# A nanobody against a DUF2203 domain-containing protein

The surface covered by this nanobody lies on a DUF2203 domain-containing protein from an Actinomycetes bacterium. It spans helices, a short stretch of strand and nearby loops, mixing hydrophobic side chains with polar and charged ones. All structures and binding effects described here came from computation, and none was measured.

Target sequence: MTDERLFTIAEANAELDELRGRLPRLREARQRLIDTSERITSAVEVDGGGVEGSDWFRAQESLKAELLWLADRGILLRDPETGLIDFPAERDGMRVFLCWQLGEDEVAWYHDEQTGFSGRKPV

Starting nanobody: QVQLQESGGGLVQAGGSLRLSCAASERTSRLYAMGWFRQAPGREREFLAQIRLSDGSTYYAESVKDRTTISRDNAKNTVYLEMNNLNADDTGIYFCAADTVPLGGLPNFFLYWGQGTQVTVSS

This is the structural model for those sequences.
């Protein structure tokens, strides 16, 4: 539908400060939902009363907001625990992903669609 | 943004079968999992089945697992839901859903949803 955004290395690096703020929040929101869901998994429904229900709702809204922010910018989150990010890009006429993980300095790696993180190469 | 389009709904006789399709607008490399839900009037949305797109692993709601199959066609970015031995309680709107991120522990959390397709089971 919307054309896929392709990033240059400079464009990807420009997103990193925002990602350093957002990815920890996303991880925390996801973890809070997991913890709450484990207490109620057999019930299927979250009890909406009290403080616990309000916290669950806020975590759900936070997680949605962060995921939608990434999607709106064309940034792919591959692993919410490690903060593994792919930026769609083009290299020598071929579609690749610029690869960055939370805690790394600048974007320094890429991989093609088939090899993924384990096959990433220096830019 | 992922757009999902369900098809295959309509009127089905009790004892019959349904086969629904859900086509995704994005490459399967940008999706993690897809699933199916349904909602009868005045009731909450009910999980039915999901499939992980990387390895084909499936998970089913206990209430329907003996008569339900979820499957995929990665070349078409499409998942299917087959359900046999339908009865009046199967009447409702059936929704396709998708995630772009492995959100383990949150089986009812999906970021993207289709508009739904009506299935009506005549007695």
């Amino acid at each position: 539908m919307t054309d896929e955004r392709l990033f240059t290395i400079a464009e990807a690096n420009a997103e990193l400060d925002e990602l350093r703020g957002r990815l920890p929040r996303l991880r925390e929101a996801r973890q809070r939902l997991i913890d709450t869901s484990e207490r109620i998994t057999s019930a299927v429904e979250v009890d909406g009363g009290g403080v616990e229900g309000s916290d669950w709702f806020r975590a759900q809204e936070s997680l949605k907001a962060e995921l939608l922010w990434l999607a709106d910018r064309g940034i792919l989150l591959r692993d919410p625990e490690t903060g593994l990010i792919d930026f769609p890009a083009e290299r020598d006429g071929m579609r690749v992903f610029l690869c960055w993980q939370l805690g790394e300095d600048e974007v320094a790696w890429y991989h093609d669609e088939q090899t993924g993180f384990s096959g990433r190469k220096p830019v | 943004q992922v757009q999902l389009q369900e098809s295959g709904g309509g009127l089905v006789q009790a004892g019959g079968s349904l086969r629904l399709s859900c086509a995704a607008s994005e490459r399967t490399s940008r999706l993690y999992a897809m699933g199916w839900f349904r909602q009868a009037p005045g009731r909450e949305r009910e999980f039915l089945a999901q499939i992980r797109l990387s390895d084909g692993s499936t998970y089913y709601a206990e209430s329907v697992k003996d008569r339900t199959t979820i499957s995929r066609d990665n070349a078409k970015n499409t998942v299917y839901l087959e359900m046999n031995n339908l009865n009046a309680d199967d009447t409702g709107i059936y929704f396709c859903a998708a995630d772009t991120v492995p959100l383990g522990g949150l089986p009812n959390f999906f970021l993207y949803w289709g508009q739904g397709t009506q299935v009506t089971v005549s007695s």

Residues are numbered sequentially along each chain, without an antibody numbering scheme. The starting nanobody, which could not be placed reliably on the target, was the first running best.

## 1. L111→F

With L111→F in the binder's CDR3, predicted affinity decreased. Neither the leucine nor the aromatic version had a dependable binding position, so no contact could account for the difference.

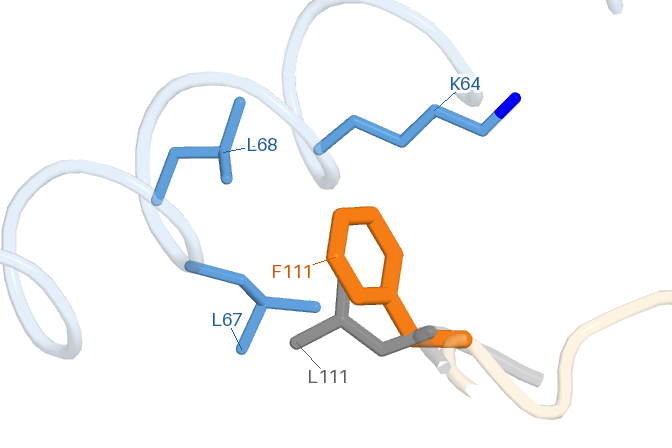
L111→F near target K64, L67 and L68, with the old side chain gray, the new one orange and target residues blue. Each close-up shows one of several predicted models, with close polar atoms joined by dashes; the text follows the consensus of the predictions, so the two can differ.

## 2. V101→D

V101→D, also in CDR3, was predicted to bind worse than the starting nanobody. A carboxylate is costly to bury without a partner, but with the placement still uncertain, that explanation remained speculative.

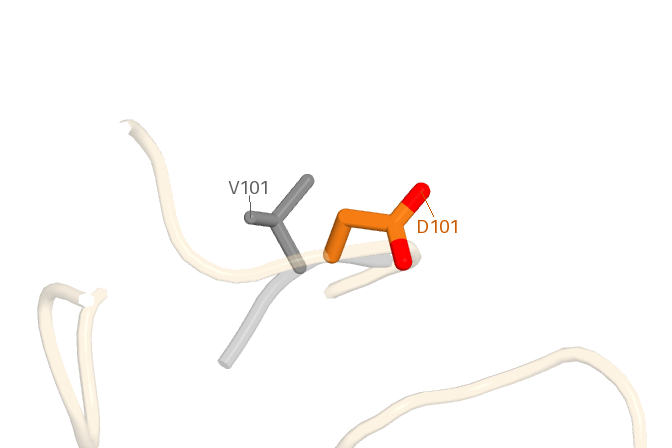
V101→D, with the old binder overlaid on the new pose and no target residue close enough to draw.

## 3. S29→D + Y112→A

The pair S29→D + Y112→A came out behind in the prediction. It added a charge to CDR1 and removed a ring from CDR3. No reliable complex emerged, and the two effects could not be separated.

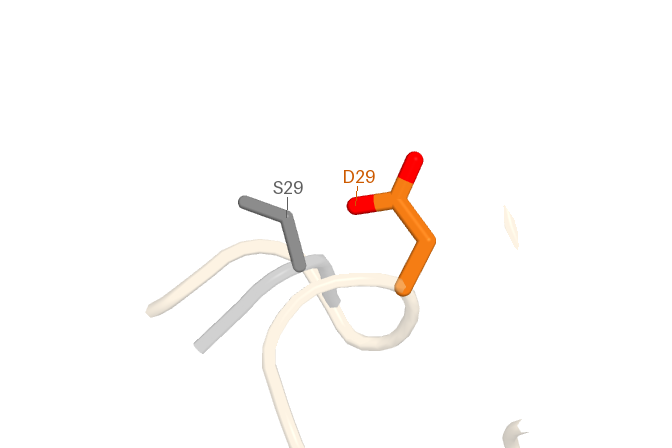
S29→D, with the old binder overlaid on the new pose and no target residue within drawing range.

## 4. L111→Y

L111→Y lowered predicted affinity, as phenylalanine had. Both results suggested that an aromatic ring suited this position less than leucine, although there were no trustworthy contacts to show why.

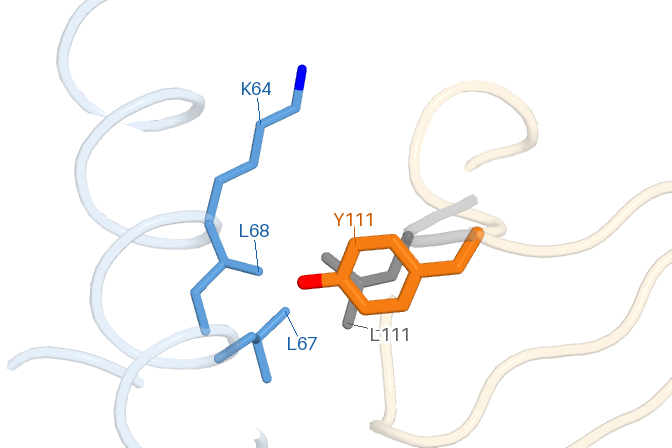
L111→Y beside target K64, L67 and L68.

## 5. P102→T

After P102→T, the nanobody was predicted to bind worse. Removing proline may have loosened the CDR3 backbone, but the binding position was unresolved both before and after.

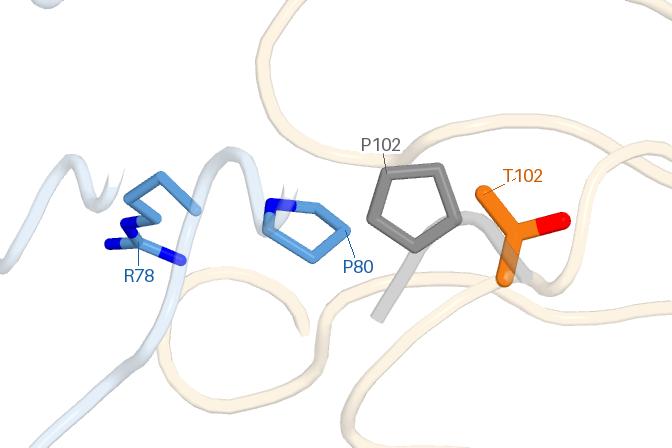
P102→T beside target R78 and P80.

## 6. L106→M + F109→L

Predicted affinity fell with L106→M + F109→L. Both CDR3 positions stayed hydrophobic, one losing its branch and the other its ring. The complex remained too uncertain to interpret, and the starting nanobody was still the running best.

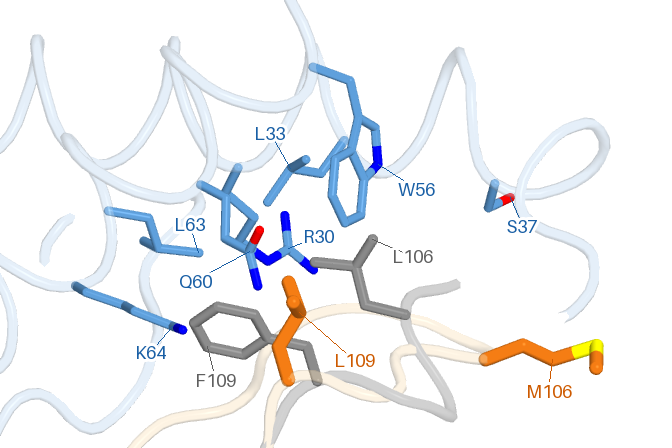
L106→M + F109→L among target R30, L33, S37, W56, Q60, L63 and K64.

## 7. V101→T

V101→T produced a large increase in predicted affinity and became the running best. The nanobody now had a well-defined position, with binder T101 hydrogen-bonding to the backbone of target L77 and packing against target L77 and P80.

Threonine keeps valine's branched shape but exchanges a methyl for a hydroxyl. That probably suited a site where strand backbone lies beside nonpolar side chains. The aspartate tried earlier offered neither a methyl for packing nor a hydroxyl to donate a hydrogen bond.

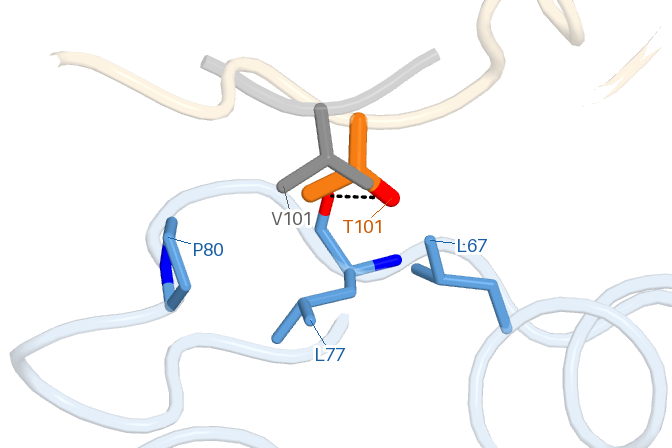
V101→T beside target L67, L77 and P80.

## 8. S29→F + R30→S

S29→F + R30→S in CDR1 left predicted affinity about level, and was not kept. Binder S29 had grazed target R78 and E113, whereas F29 packed against target D3 and E4. Binder R30 had brushed target E4, R5, G74 and L76, and serine retained only the faint touch on L76. Elsewhere, binder L106 gained packing on target R30. The rearranged contacts brought no evident net benefit.

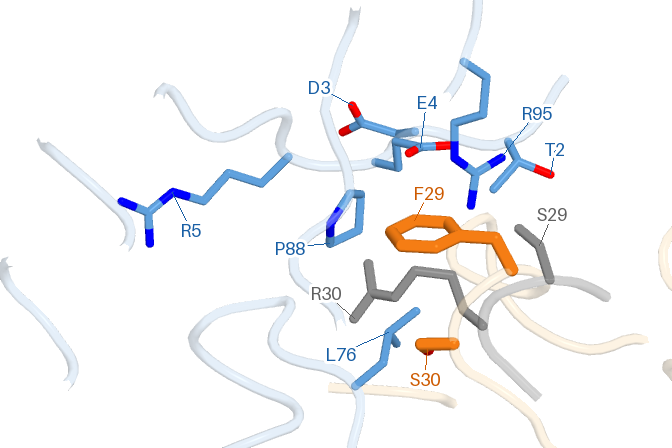
S29→F + R30→S near target T2, D3, E4, R5, L76, P88 and R95.

## 9. L103→I

With L103→I, predicted affinity decreased sharply. Binder L103 had packed against target L67, but the isoleucine design could no longer be placed reliably. Isoleucine has the same volume and branches closer to the backbone, so this part of CDR3 probably depended on leucine's particular shape.

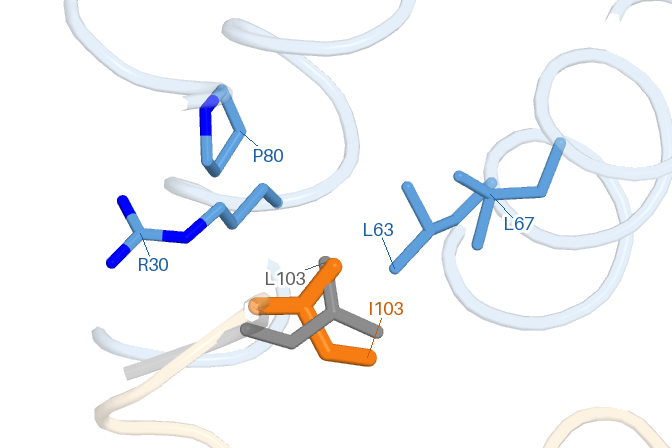
L103→I among target R30, L63, L67 and P80.

## 10. T100→S

T100→S came out behind the running best in the prediction. Binder T100 had only grazed target L77, and serine made no persistent contact. So marginal a contact explained little, and the missing methyl may instead have helped to shape CDR3.

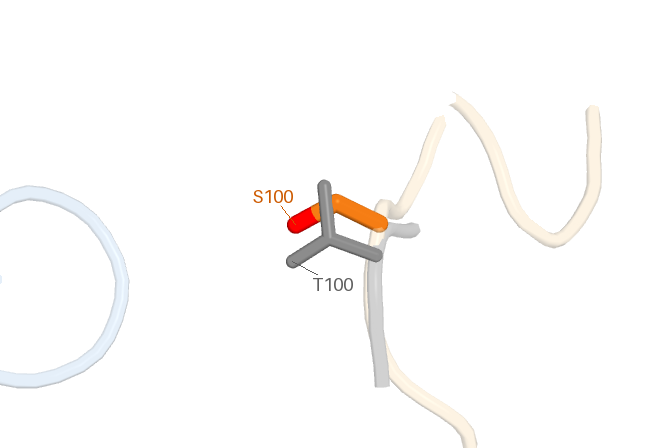
T100→S, with no target residue near enough to draw.

## 11. T28→Y + D99→L

The combination T28→Y + D99→L was predicted to bind better, and both substitutions were carried forward. Neither position, in CDR1 and CDR3 respectively, held a steady contact with the target before or after. Binder L106 gained packing on target R30, while binder T101 lost its packing on target P80. An indirect effect on loop conformation was plausible, but neither substitution could be credited alone.

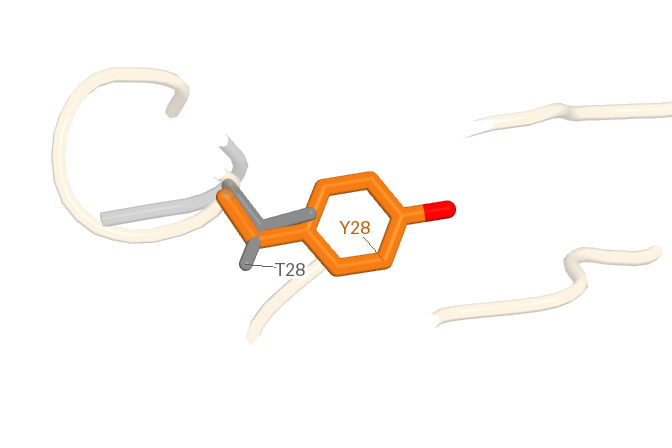
T28→Y, with no target residue within drawing range.

## 12. Y28→T + R30→Y

Y28→T + R30→Y finished roughly even with the running best in the prediction, and was set aside. Binder position 28 stayed clear of the target. Binder R30 had packed on target L76; tyrosine kept that contact, added packing on target P88 and F97, and hydrogen-bonded to target E4 and R95. Meanwhile, binder T101 regained target P80 and binder L106 lost target R30. The richer CDR1 interface brought no net gain, although the accompanying reversion could have masked one.

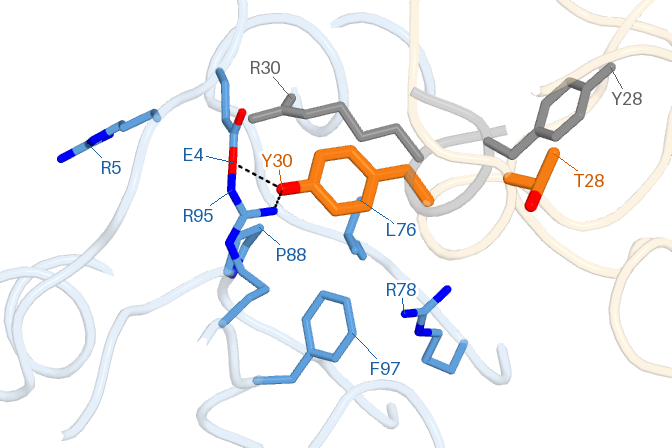
Y28→T + R30→Y near target E4, R5, L76, R78, P88, R95 and F97.

## 13. T100→V

Predicted affinity decreased with T100→V. Neither residue contacted the target consistently, so the interface offered no explanation. Serine had kept the hydroxyl and valine the branch, and both fell behind, suggesting that the loop benefited from having the two together.

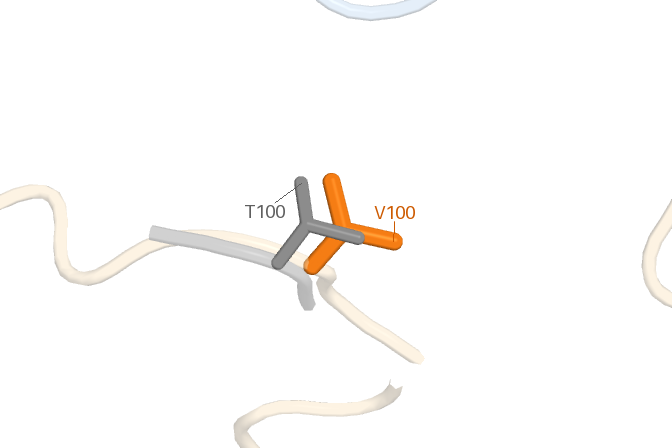
T100→V, with no target residue close enough to draw.

## 14. R27→Y + F109→Y

R27→Y + F109→Y made little difference to predicted affinity, and the running best stood. In CDR1, a faint touch from binder R27 on target E4 gave way to tyrosine packing on target D3. In CDR3, F109 had packed against target Q60, L63, K64 and L67, while Y109 retained only the leucines. Binder L106 also lost target R30. These gains and losses may have offset each other.

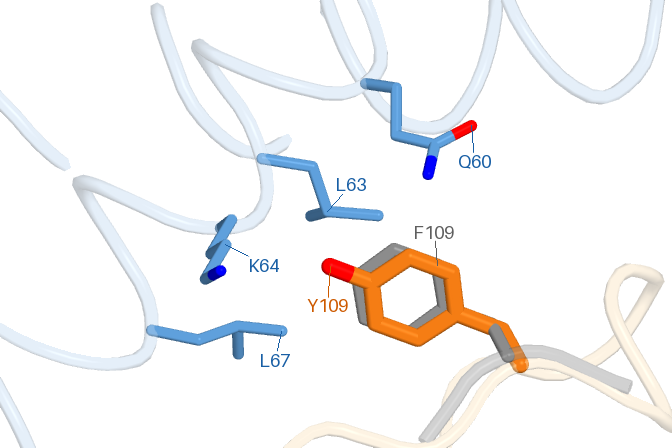
F109→Y beside target Q60, L63, K64 and L67.

## 15. G105→T

G105→T came out ahead in the prediction and became the running best. The glycine had brushed target R30 and I34, whereas threonine made no lasting contact, and the nanobody shifted on the target. Binder L103 gained packing on target R30 and P80, and binder T101 exchanged target L67 for P80. Target R30 lost its hydrogen bond to the backbone of binder G104 and its packing with binder L106. Threonine restricts the backbone more than glycine does, so it may have acted by reseating CDR3.

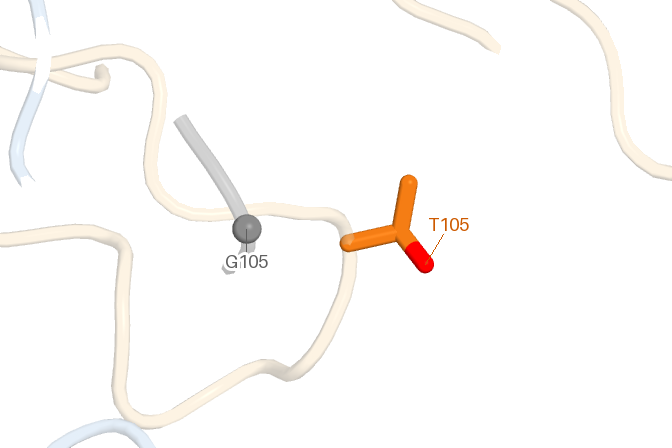
G105→T, with the old binder overlaid on the new pose and no target residue near enough to draw.

## The final design

The best design carried T28→Y + D99→L + V101→T + G105→T. It was predicted to bind far better than the starting nanobody, with a confidently modelled interface.

Final nanobody: QVQLQESGGGLVQAGGSLRLSCAASERYSRLYAMGWFRQAPGREREFLAQIRLSDGSTYYAESVKDRTTISRDNAKNTVYLEMNNLNADDTGIYFCAALTTPLGTLPNFFLYWGQGTQVTVSS

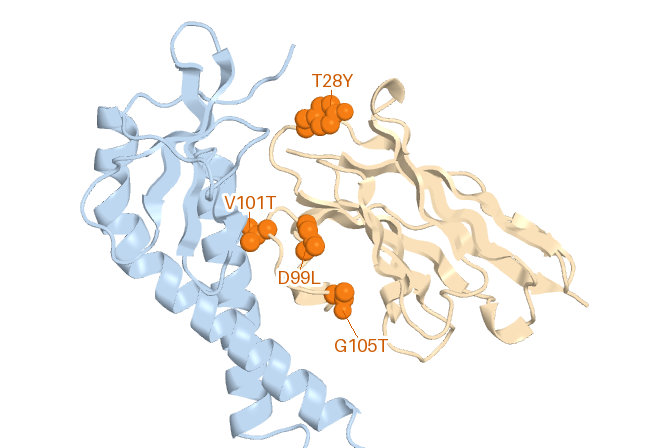
The final complex, with the target pale blue, the binder pale orange and side chains that differ from the start as orange spheres.

## What this target wants from a binder

The predictions favored a largely hydrophobic CDR3 spanning the target's helices and strand. At the strand end, binder T101 packed on target L77 and P80, and binder P102 on target R78 and P80. Binder L103 packed on target R30, L67 and P80, and its backbone hydrogen-bonded to that arginine. Along the helices, binder L106 covered target L33, I34 and S37; F109 covered target R30, L33, I34 and L63; and L111 covered target L67 and L68. Binder N108 packed on target L33 and hydrogen-bonded to target Q60.

The strongest predicted preferences were for a small, branched, hydroxyl-bearing side chain at binder position 101 and for leucine at 103. Threonine was also favored at 100 and 105, as was the pair Y28 and L99, apparently through indirect effects. Extra CDR1 contacts gave no clear advantage in the combinations tried.

The predictions argued against isoleucine at 103 and serine or valine at 100. Aspartate at 101, threonine at 102, aromatic rings at 111 and the pairs L106→M + F109→L and S29→D + Y112→A were also disfavored, though only in designs whose binding position was uncertain.